Engineer: The target is a plasmid stabilization protein from Pseudomonadota.

Target sequence: MLYTSLSTAAQTAYASLASARRLEDVRSVAELPGSFSKKRVKGKEYWYYQTPDLTGKQIQIFLGCASDQLTKLINLHRSGNGTKVHLRQLTRQAIAAGCPSIVPSHAKIIERLADVGFFRAGGILVGTHVYMAYQNYLGIRWQSAAQTVDLDFAHAGRNVSVAIPSGVTMDVGSEIEALKMGFVPVKSLTTYVKSDEQDLQIDFVTCRHRGGDTPVLIKALNATMQPLKFMEFSMEAPIQVTLLAQRGPITVNAPPPEKYALHKLLVYGERPQKMRVKAAKDLAQAASLIDYLTKNDVELLSDTWGELISQGPGWRSRALEGLAALKDRYPTVDTSALVE

Starting binder sequence: MSRYERKLKKLRKLLKEVAKKKDMTNQERAKFFGEKYAEIKVSPDDVAIEIAKMKKIPGLTLELAITIIVGLLNYVSPEEVLIALKLYMAAIRS

A model of the two together, with the target as the first chain:
Amino acid sequence: MLYTSLSTAAQTAYASLASARRLEDVRSVAELPGSFSKKRVKGKEYWYYQTPDLTGKQIQIFLGCASDQLTKLINLHRSGNGTKVHLRQLTRQAIAAGCPSIVPSHAKIIERLADVGFFRAGGILVGTHVYMAYQNYLGIRWQSAAQTVDLDFAHAGRNVSVAIPSGVTMDVGSEIEALKMGFVPVKSLTTYVKSDEQDLQIDFVTCRHRGGDTPVLIKALNATMQPLKFMEFSMEAPIQVTLLAQRGPITVNAPPPEKYALHKLLVYGERPQKMRVKAAKDLAQAASLIDYLTKNDVELLSDTWGELISQGPGWRSRALEGLAALKDRYPTVDTSALVE
Amino acid sequence: MSRYERKLKKLRKLLKEVAKKKDMTNQERAKFFGEKYAEIKVSPDDVAIEIAKMKKIPGLTLELAITIIVGLLNYVSPEEVLIALKLYMAAIRS
Repeated sequence: MLYTSLSTAAQTAYASLASARRLEDVRSVAELPGSFSKKRVKGKEYWYYQTPDLTGKQIQIFLGCASDQLTKLINLHRSGNGTKVHLRQLTRQAIAAGCPSIVPSHAKIIERLADVGFFRAGGILVGTHVYMAYQNYLGIRWQSAAQTVDLDFAHAGRNVSVAIPSGVTMDVGSEIEALKMGFVPVKSLTTYVKSDEQDLQIDFVTCRHRGGDTPVLIKALNATMQPLKFMEFSMEAPIQVTLLAQRGPITVNAPPPEKYALHKLLVYGERPQKMRVKAAKDLAQAASLIDYLTKNDVELLSDTWGELISQGPGWRSRALEGLAALKDRYPTVDTSALVE
Repeated sequence: MSRYERKLKKLRKLLKEVAKKKDMTNQERAKFFGEKYAEIKVSPDDVAIEIAKMKKIPGLTLELAITIIVGLLNYVSPEEVLIALKLYMAAIRS
């Protein structure tokens, strides 16, 4: 087995933290215009929501009889919003319960981009940090810890964010410079490296379009990104995942785990021989996720595989090449749902 | 069409069906919606955003929309419903 379950305490702590962070995120961009009122009739309590409609006319909406759940919703709204102090406390509790966290230097970069709207503008975290974040999201711990010196960010070329209102713009280069961590751009502005260190690199990637491998400007981010084959598969319908950092939680957009896993099989054969270590890491991550999905949601894995191989002969050929390598290196992983 | 887009299509069809149920109260319509919503396996955020996109559909009133979203308390957490409600109200005003 390539993973183990987190304790119930850890899973509960993460869920509470993730919900609190997401509620704080929405507070910064959305506010309820009305108010909740309670009426008591013959000993029973009823809740109403009073709000102006789109013309400015006040309306009253019956919500139902008082219940524990409805009372909790209204109390959450009235008691206000998570603070940085409260979110930090929830984060410490989750870490103490066994939830994985990210290295502070990497978290600083992700947090900066999140704060200035990178993810609201359709940015997506990809690569090993997302793979590690799936641990909390799925309620598990990988058998082998993954390490990385890379931060990988993506954008589909359009805003694919599911929940946050669109229209946000920002400037990636300016925000990286503002970190004052010594990053300089290389590779036609698609990559940032520390000039005197070799242990941290920031990559920006996007989907292939008509320009082939030519770097693409993403206007909403004022960022140049490297087109990669097959990236569009992992960027469809991103999910939101909460990362645990010492300074507090960070909400990111991420590929769905099933798409991330199968995308790693697609790209396995694309790496040149000199990058065999990276190809082996891709395969190991795919194996761990497929082991989880086969045991916990085999129908999702099967459906996602079907979507992948139906894209076309080139996609199918690459996926089968990756699958063959997976079967060879990880023979104990049940791949019967990945029908050839 | 992706699996996600197929789920959104099912959601939109359900919302249109609920909007046509003139013989039901908003509470009854929200209960009907919730029972079928659980089978679609989409997020409360998806519900909020899809309703906001459909604000010109006859019968899908502001009152019904809010009743549907609050009715999701029977299936998901108060935090998730409050987020969805905030997103809906912001989306219809933009």

Analyst: All the structures and binding effects discussed here are computed predictions rather than measurements.

Engineer: The first variant puts Arg6Lys in the binder's first helix and Glu63Asp in its fourth. What happens?

Analyst: Predicted affinity is about the same, so the starting design remains the template, the one we build on. Neither arginine nor lysine at position 6 makes steady contact with the target. The shorter Asp63 keeps the contact with target Ile61 but no longer reaches Ile59, apparently at little cost.

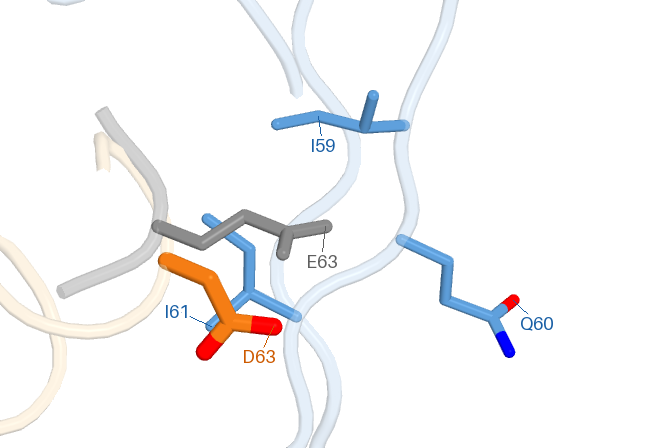
Glu63Asp near target Ile59, Gln60 and Ile61, with the old side chain gray, the new one orange and target residues blue. The close-ups each come from a single predicted structure, whose polar contacts are dashed; the description keeps to bonds found in a majority of the models.

Engineer: What about Pro78Ile and Leu87Ile, both in helix 5?

Analyst: The predicted effect is neutral, and neither is kept. Ile78 lies against target Lys72 and Leu73 as proline does, but loses Gln69, which instead forms a backbone hydrogen bond with the binder's own Leu73. Position 87 trades target Ala163 for Ile164, one nonpolar partner for another.

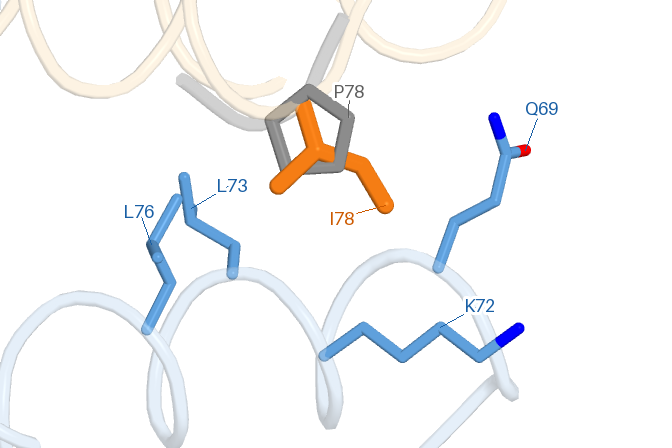
Pro78Ile beside target Gln69, Lys72, Leu73 and Leu76.

Engineer: Next is Arg3Tyr in helix 1, with Glu80Asp in helix 5.

Analyst: This pair is expected to enhance affinity, and both mutations enter the template. Arg3 has a salt bridge with target Asp303 and a backbone hydrogen bond to Glu307. Tyrosine gives those up and rests against target Glu299, Leu300 and Asp303. Asp80 hydrogen-bonds to target Ser19, whereas the longer glutamate has no stable partner. Binder Arg6 also picks up a salt bridge to target Asp303. The broad aromatic ring and the new polar contacts may each contribute, but their effects can't be separated.

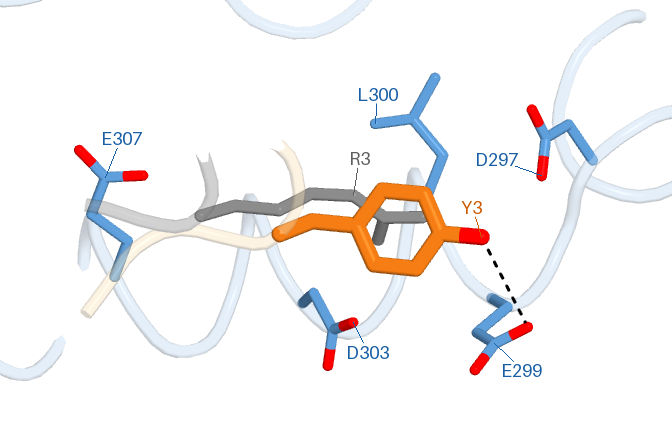
Arg3Tyr among target Glu299, Leu300, Asp303 and Glu307.

Engineer: How do Leu82Arg and Leu85Ile fare, in the middle of helix 5?

Analyst: The variant is expected to be a much weaker binder, so it is dropped. Leu82 nestles among target Leu23, Leu73, Leu76 and His77, while arginine retains only Leu73 and Leu76. Position 85 touches target Leu32 either way. Burying a charge among leucines is the likely problem, since it sheds water with little compensation, though Ile85 could share the blame.

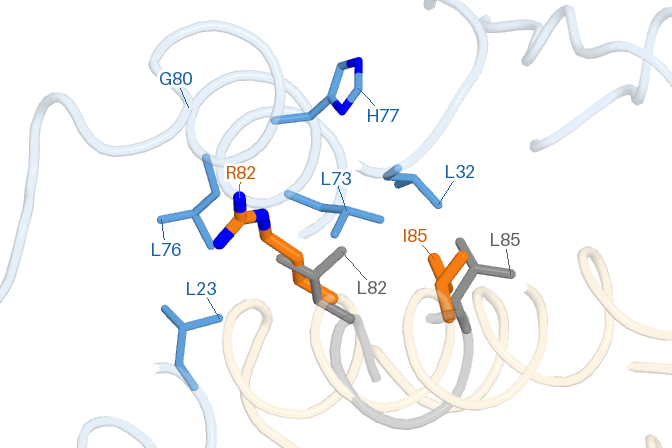
Leu82Arg and Leu85Ile with target Leu23, Leu32, Leu73, Leu76 and His77.

Engineer: And Arg6Glu in helix 1, with Val81Leu in helix 5?

Analyst: Together they are expected to hurt, and the template stands. Glu6 loses the salt bridge to target Asp303 and brings negative charge toward an acidic stretch. Leu81 meets target Leu73 just as valine does, but binder Leu73 loses its contact with that residue. Charge repulsion or crowding by the larger side chain could be responsible.

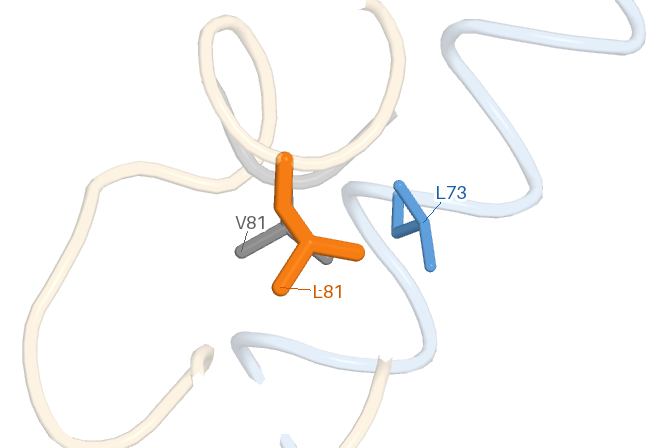
Val81Leu next to target Leu73.

Engineer: What comes of Glu63Gln in helix 4 and Lys86Ala in helix 5?

Analyst: Little changes in predicted binding, so neither is adopted. Gln63 holds on to target Ile61 and lets go of Ile59. Lys86 leans on target Leu23 and Ala30, whereas alanine only grazes Val26, Ala30 and Leu32. Neither original charge seems essential against these nonpolar surfaces.

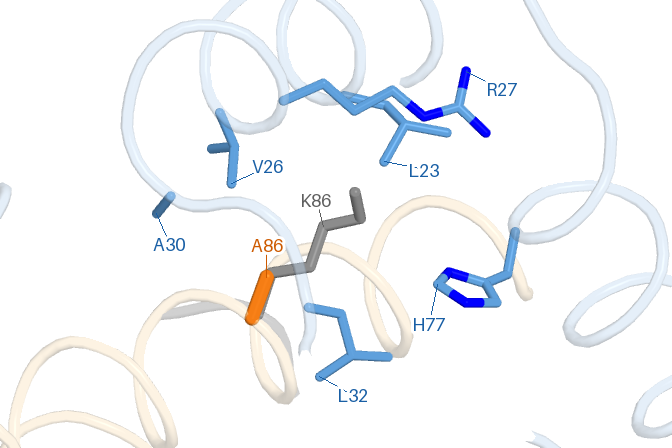
Lys86Ala facing target Leu23, Val26, Ala30 and Leu32.

Engineer: Now Gln27Leu in helix 2, with Val76Met in the loop before helix 5.

Analyst: Affinity is expected to hold steady, and the template is unchanged. Gln27 hydrogen-bonds to the backbone of target Phe62 and Leu63. A leucine side chain cannot, but it settles against those residues and Gly64, perhaps an even exchange. Position 76 only brushes target Gln69 in either form.

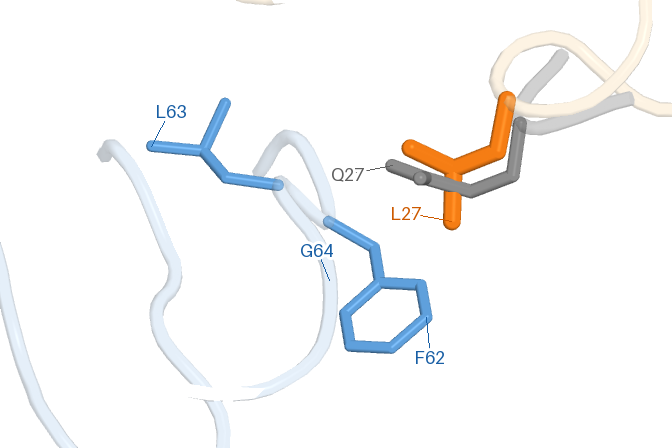
Gln27Leu alongside target Phe62, Leu63 and Gly64.

Engineer: What if helix 5 begins with Pro78Glu and Glu79Ala?

Analyst: No real difference is predicted, and both are set aside. Glu78 stays against target Lys72 and Leu73 while losing Gln69. Ala79 is too short to preserve much of glutamate's packing with target Ser19 and Leu76, which suggests those contacts are dispensable.

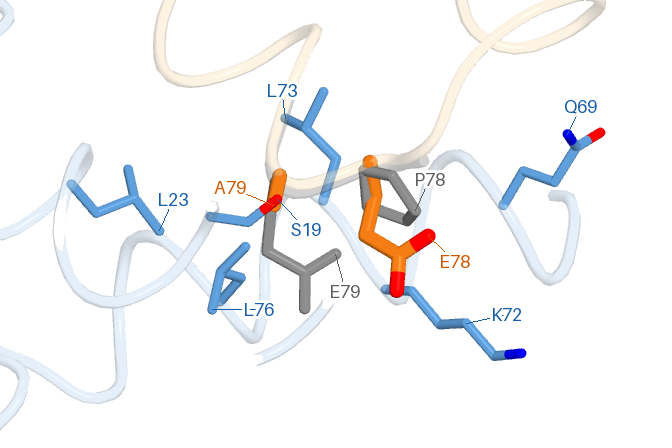
Pro78Glu and Glu79Ala near target Ser19, Gln69, Lys72, Leu73 and Leu76.

Engineer: How about the binder's Leu73Arg in helix 4, with Leu82Ser in helix 5?

Analyst: The predicted effect is strongly negative, so the template keeps both leucines. Binder Leu73 sits against target Gln69, Leu70 and Leu73. Arginine packs only with Leu70, though it adds a backbone hydrogen bond to Gln69. Ser82 reaches target Leu76 but loses Leu23, Leu73 and His77. A new salt bridge from binder Lys41 to target Asp297 does not make up the difference. Lost hydrophobic packing is the probable cause, at either position or both.

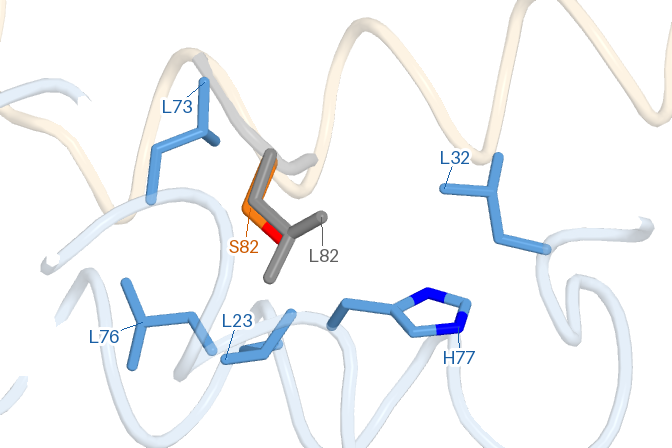
Leu82Ser amid target Leu23, Leu32, Leu73, Leu76 and His77.

Engineer: Farther along helix 5, what do Lys86Leu and Ala91Asn do?

Analyst: They are expected to give a stronger binder, which becomes the template. Where lysine touches target Leu23 and Ala30, Leu86 fits against Val26, Ala30, Glu31 and Leu32, a mostly nonpolar patch. Ala91 has no lasting contact, but Asn91 hydrogen-bonds to the backbone of target Ala163 and rests on Pro165, which binder Ser94 now meets too. Better hydrophobic matching and an amide that reaches the target backbone are both plausible reasons.

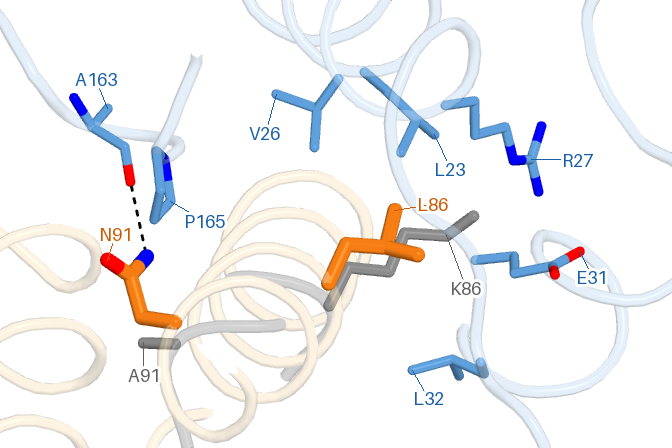
Lys86Leu and Ala91Asn with target Val26, Glu31, Leu32, Ala163 and Pro165.

Engineer: Staying in that helix, what about Glu79Tyr and Ile83Gln?

Analyst: This combination is expected to reduce affinity and is not carried forward. Tyr79 keeps target Ser19 and Leu76 and adds Ala20, Leu23 and Asn81. Ile83 lies on target Arg22 and Leu23, while glutamine touches Arg22 and Val26 and hydrogen-bonds to the Leu23 backbone. The added contacts don't explain the decline. One possibility is that partly burying a polar amide costs more than its hydrogen bond returns.

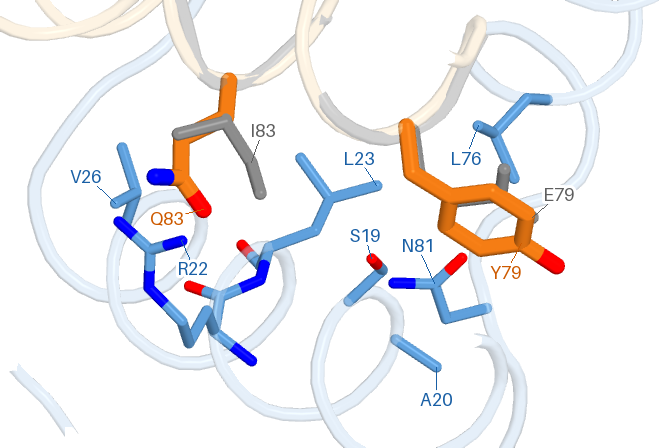
Glu79Tyr and Ile83Gln beside target Ser19, Ala20, Arg22, Leu23, Val26, Leu76 and Asn81.

Engineer: Then Ile66Phe in helix 4, with Ile92Leu near the end of helix 5?

Analyst: Predicted binding stays level, so the template keeps its isoleucines. Phe66 adds target Leu63 to the existing Tyr49 and Ile61 contacts, and position 92 meets target Leu54 either way. Isoleucine seems to supply enough nonpolar surface at both sites.

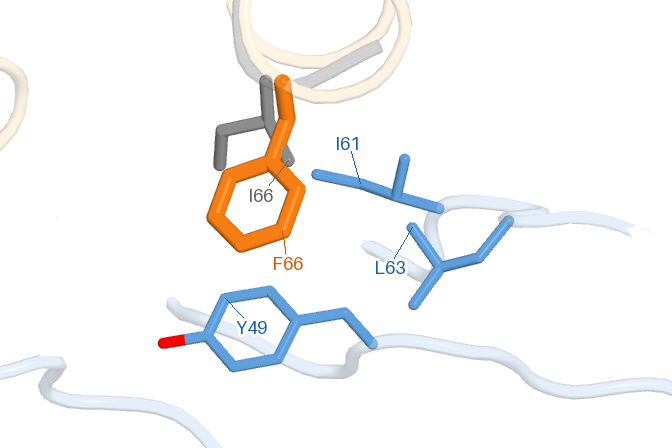
Ile66Phe against target Tyr49, Ile61 and Leu63.

Engineer: What follows from Ser2Tyr in the opening loop and Ile83Thr in helix 5?

Analyst: They are expected neither to help nor to hurt, and aren't retained. Tyr2 lies against target Glu307, which serine hardly reaches, while binder Tyr4 loses target Ala237. Thr83 contacts target Val26 in place of Arg22 and Leu23. Some polarity thus appears tolerable there, perhaps because threonine branches at the beta carbon as isoleucine does.

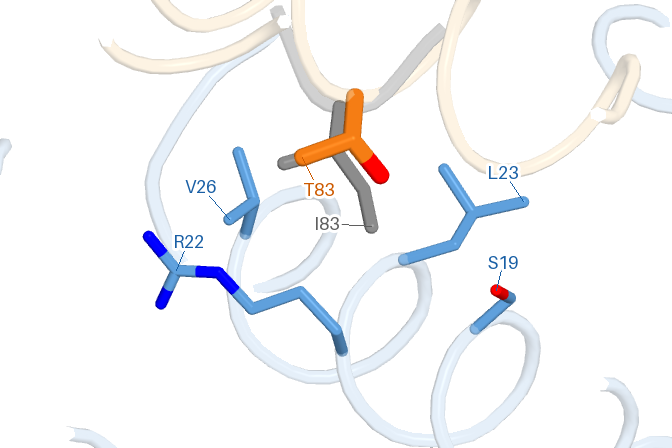
Ile83Thr near target Ser19, Arg22, Leu23 and Val26.

Engineer: And the helix 5 neighbors Leu85Met and Leu86Ser?

Analyst: The net predicted effect is negligible, leaving the template as it is. Leu85 only skims the target, whereas the flexible methionine reaches its Leu32, Phe36 and Tyr49. Ser86 keeps just target Leu32 from the patch leucine covers. A gain may offset a loss, or position 86 may simply be forgiving, as the alanine variant suggests.

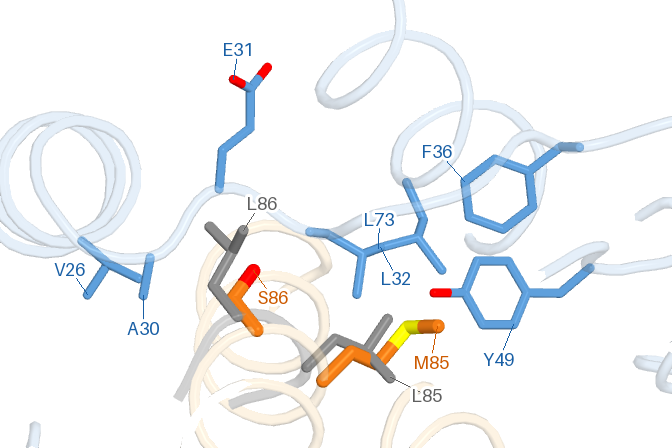
Leu85Met and Leu86Ser with target Val26, Ala30, Glu31, Leu32, Phe36 and Tyr49.

Engineer: How does Tyr3Lys in helix 1 do with Ile83Leu in helix 5?

Analyst: It is expected to reduce affinity sharply, and both mutations are discarded. Lys3 forms a salt bridge with target Glu299, but tyrosine's packing against Leu300 and Asp303 disappears, as does the bridge from binder Arg6 to target Asp303. Leu83 keeps target Arg22 and Leu23 and adds Val26. The visible losses are around helix 1, although leucine's different branching could matter too.

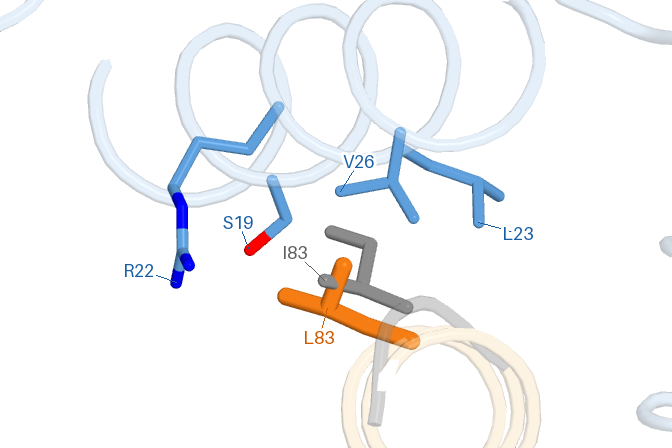
Ile83Leu near target Ser19, Arg22, Leu23 and Val26.

Engineer: What about Tyr3Asn in helix 1 and Ile92Pro in helix 5?

Analyst: Expected affinity is essentially unchanged, and so is the template. Asn3 replaces tyrosine's packing with hydrogen bonds to target Glu307 and the Asp303 backbone, and binder Ser2 gains one to target Glu236. Pro92 loses target Leu54, though so near the helix end proline may disturb the fold little. The binder's Arg6 salt bridge and Asp80 hydrogen bond also vanish. Neither looks indispensable, so losing that bridge is unlikely to explain the Tyr3Lys variant alone.

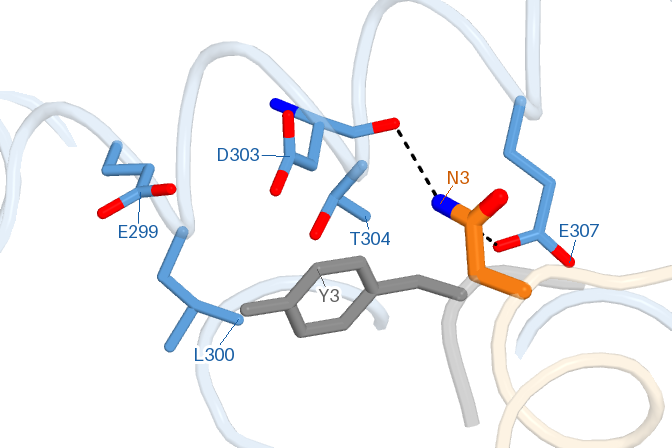
Tyr3Asn among target Glu299, Leu300, Asp303, Thr304 and Glu307.

Engineer: Which design comes out best overall?

Analyst: The one carrying Arg3Tyr, Glu80Asp, Lys86Leu and Ala91Asn. It is expected to be a much stronger binder than the starting design, and its interface is modelled with confidence.

Final binder sequence: MSYYERKLKKLRKLLKEVAKKKDMTNQERAKFFGEKYAEIKVSPDDVAIEIAKMKKIPGLTLELAITIIVGLLNYVSPEDVLIALLLYMANIRS

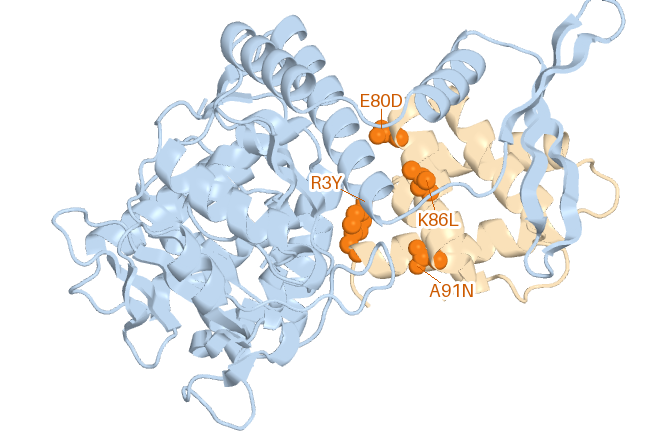
The whole final complex, with the target pale blue, the binder pale orange and side chains that differ from the start as orange spheres.

Engineer: So what does this target want from a binder?

Analyst: The predictions favor a hydrophobic center on helices 4 and 5, with binder Leu82 and Leu73 covering the target's cluster of Leu23, Leu70, Leu73 and Leu76. Binder Ile66, Val81, Leu86, Leu87 and Met89 extend that surface, and position 83 fares best in variants with isoleucine or threonine.

Around the center, they favor short polar side chains with partners in reach: binder Asn91 at the backbone of target Ala163, and binder Asp80 at target Ser19. At the target's acidic helix, binder Tyr3 with Arg6 is favored, and asparagine is tolerated at position 3. Binder positions 63, 78 and 92 accept varied replacements.

They argue against charged or small polar residues in the leucine cluster, and suggest caution with Lys3, Glu6, Tyr79, Leu81, Gln83 and Leu83 on the binder. Because the mutations come in pairs, each single-position preference is an inference. Above all, avoid trading central hydrophobic packing for polar contacts, since a new salt bridge or hydrogen bond can accompany a large predicted loss.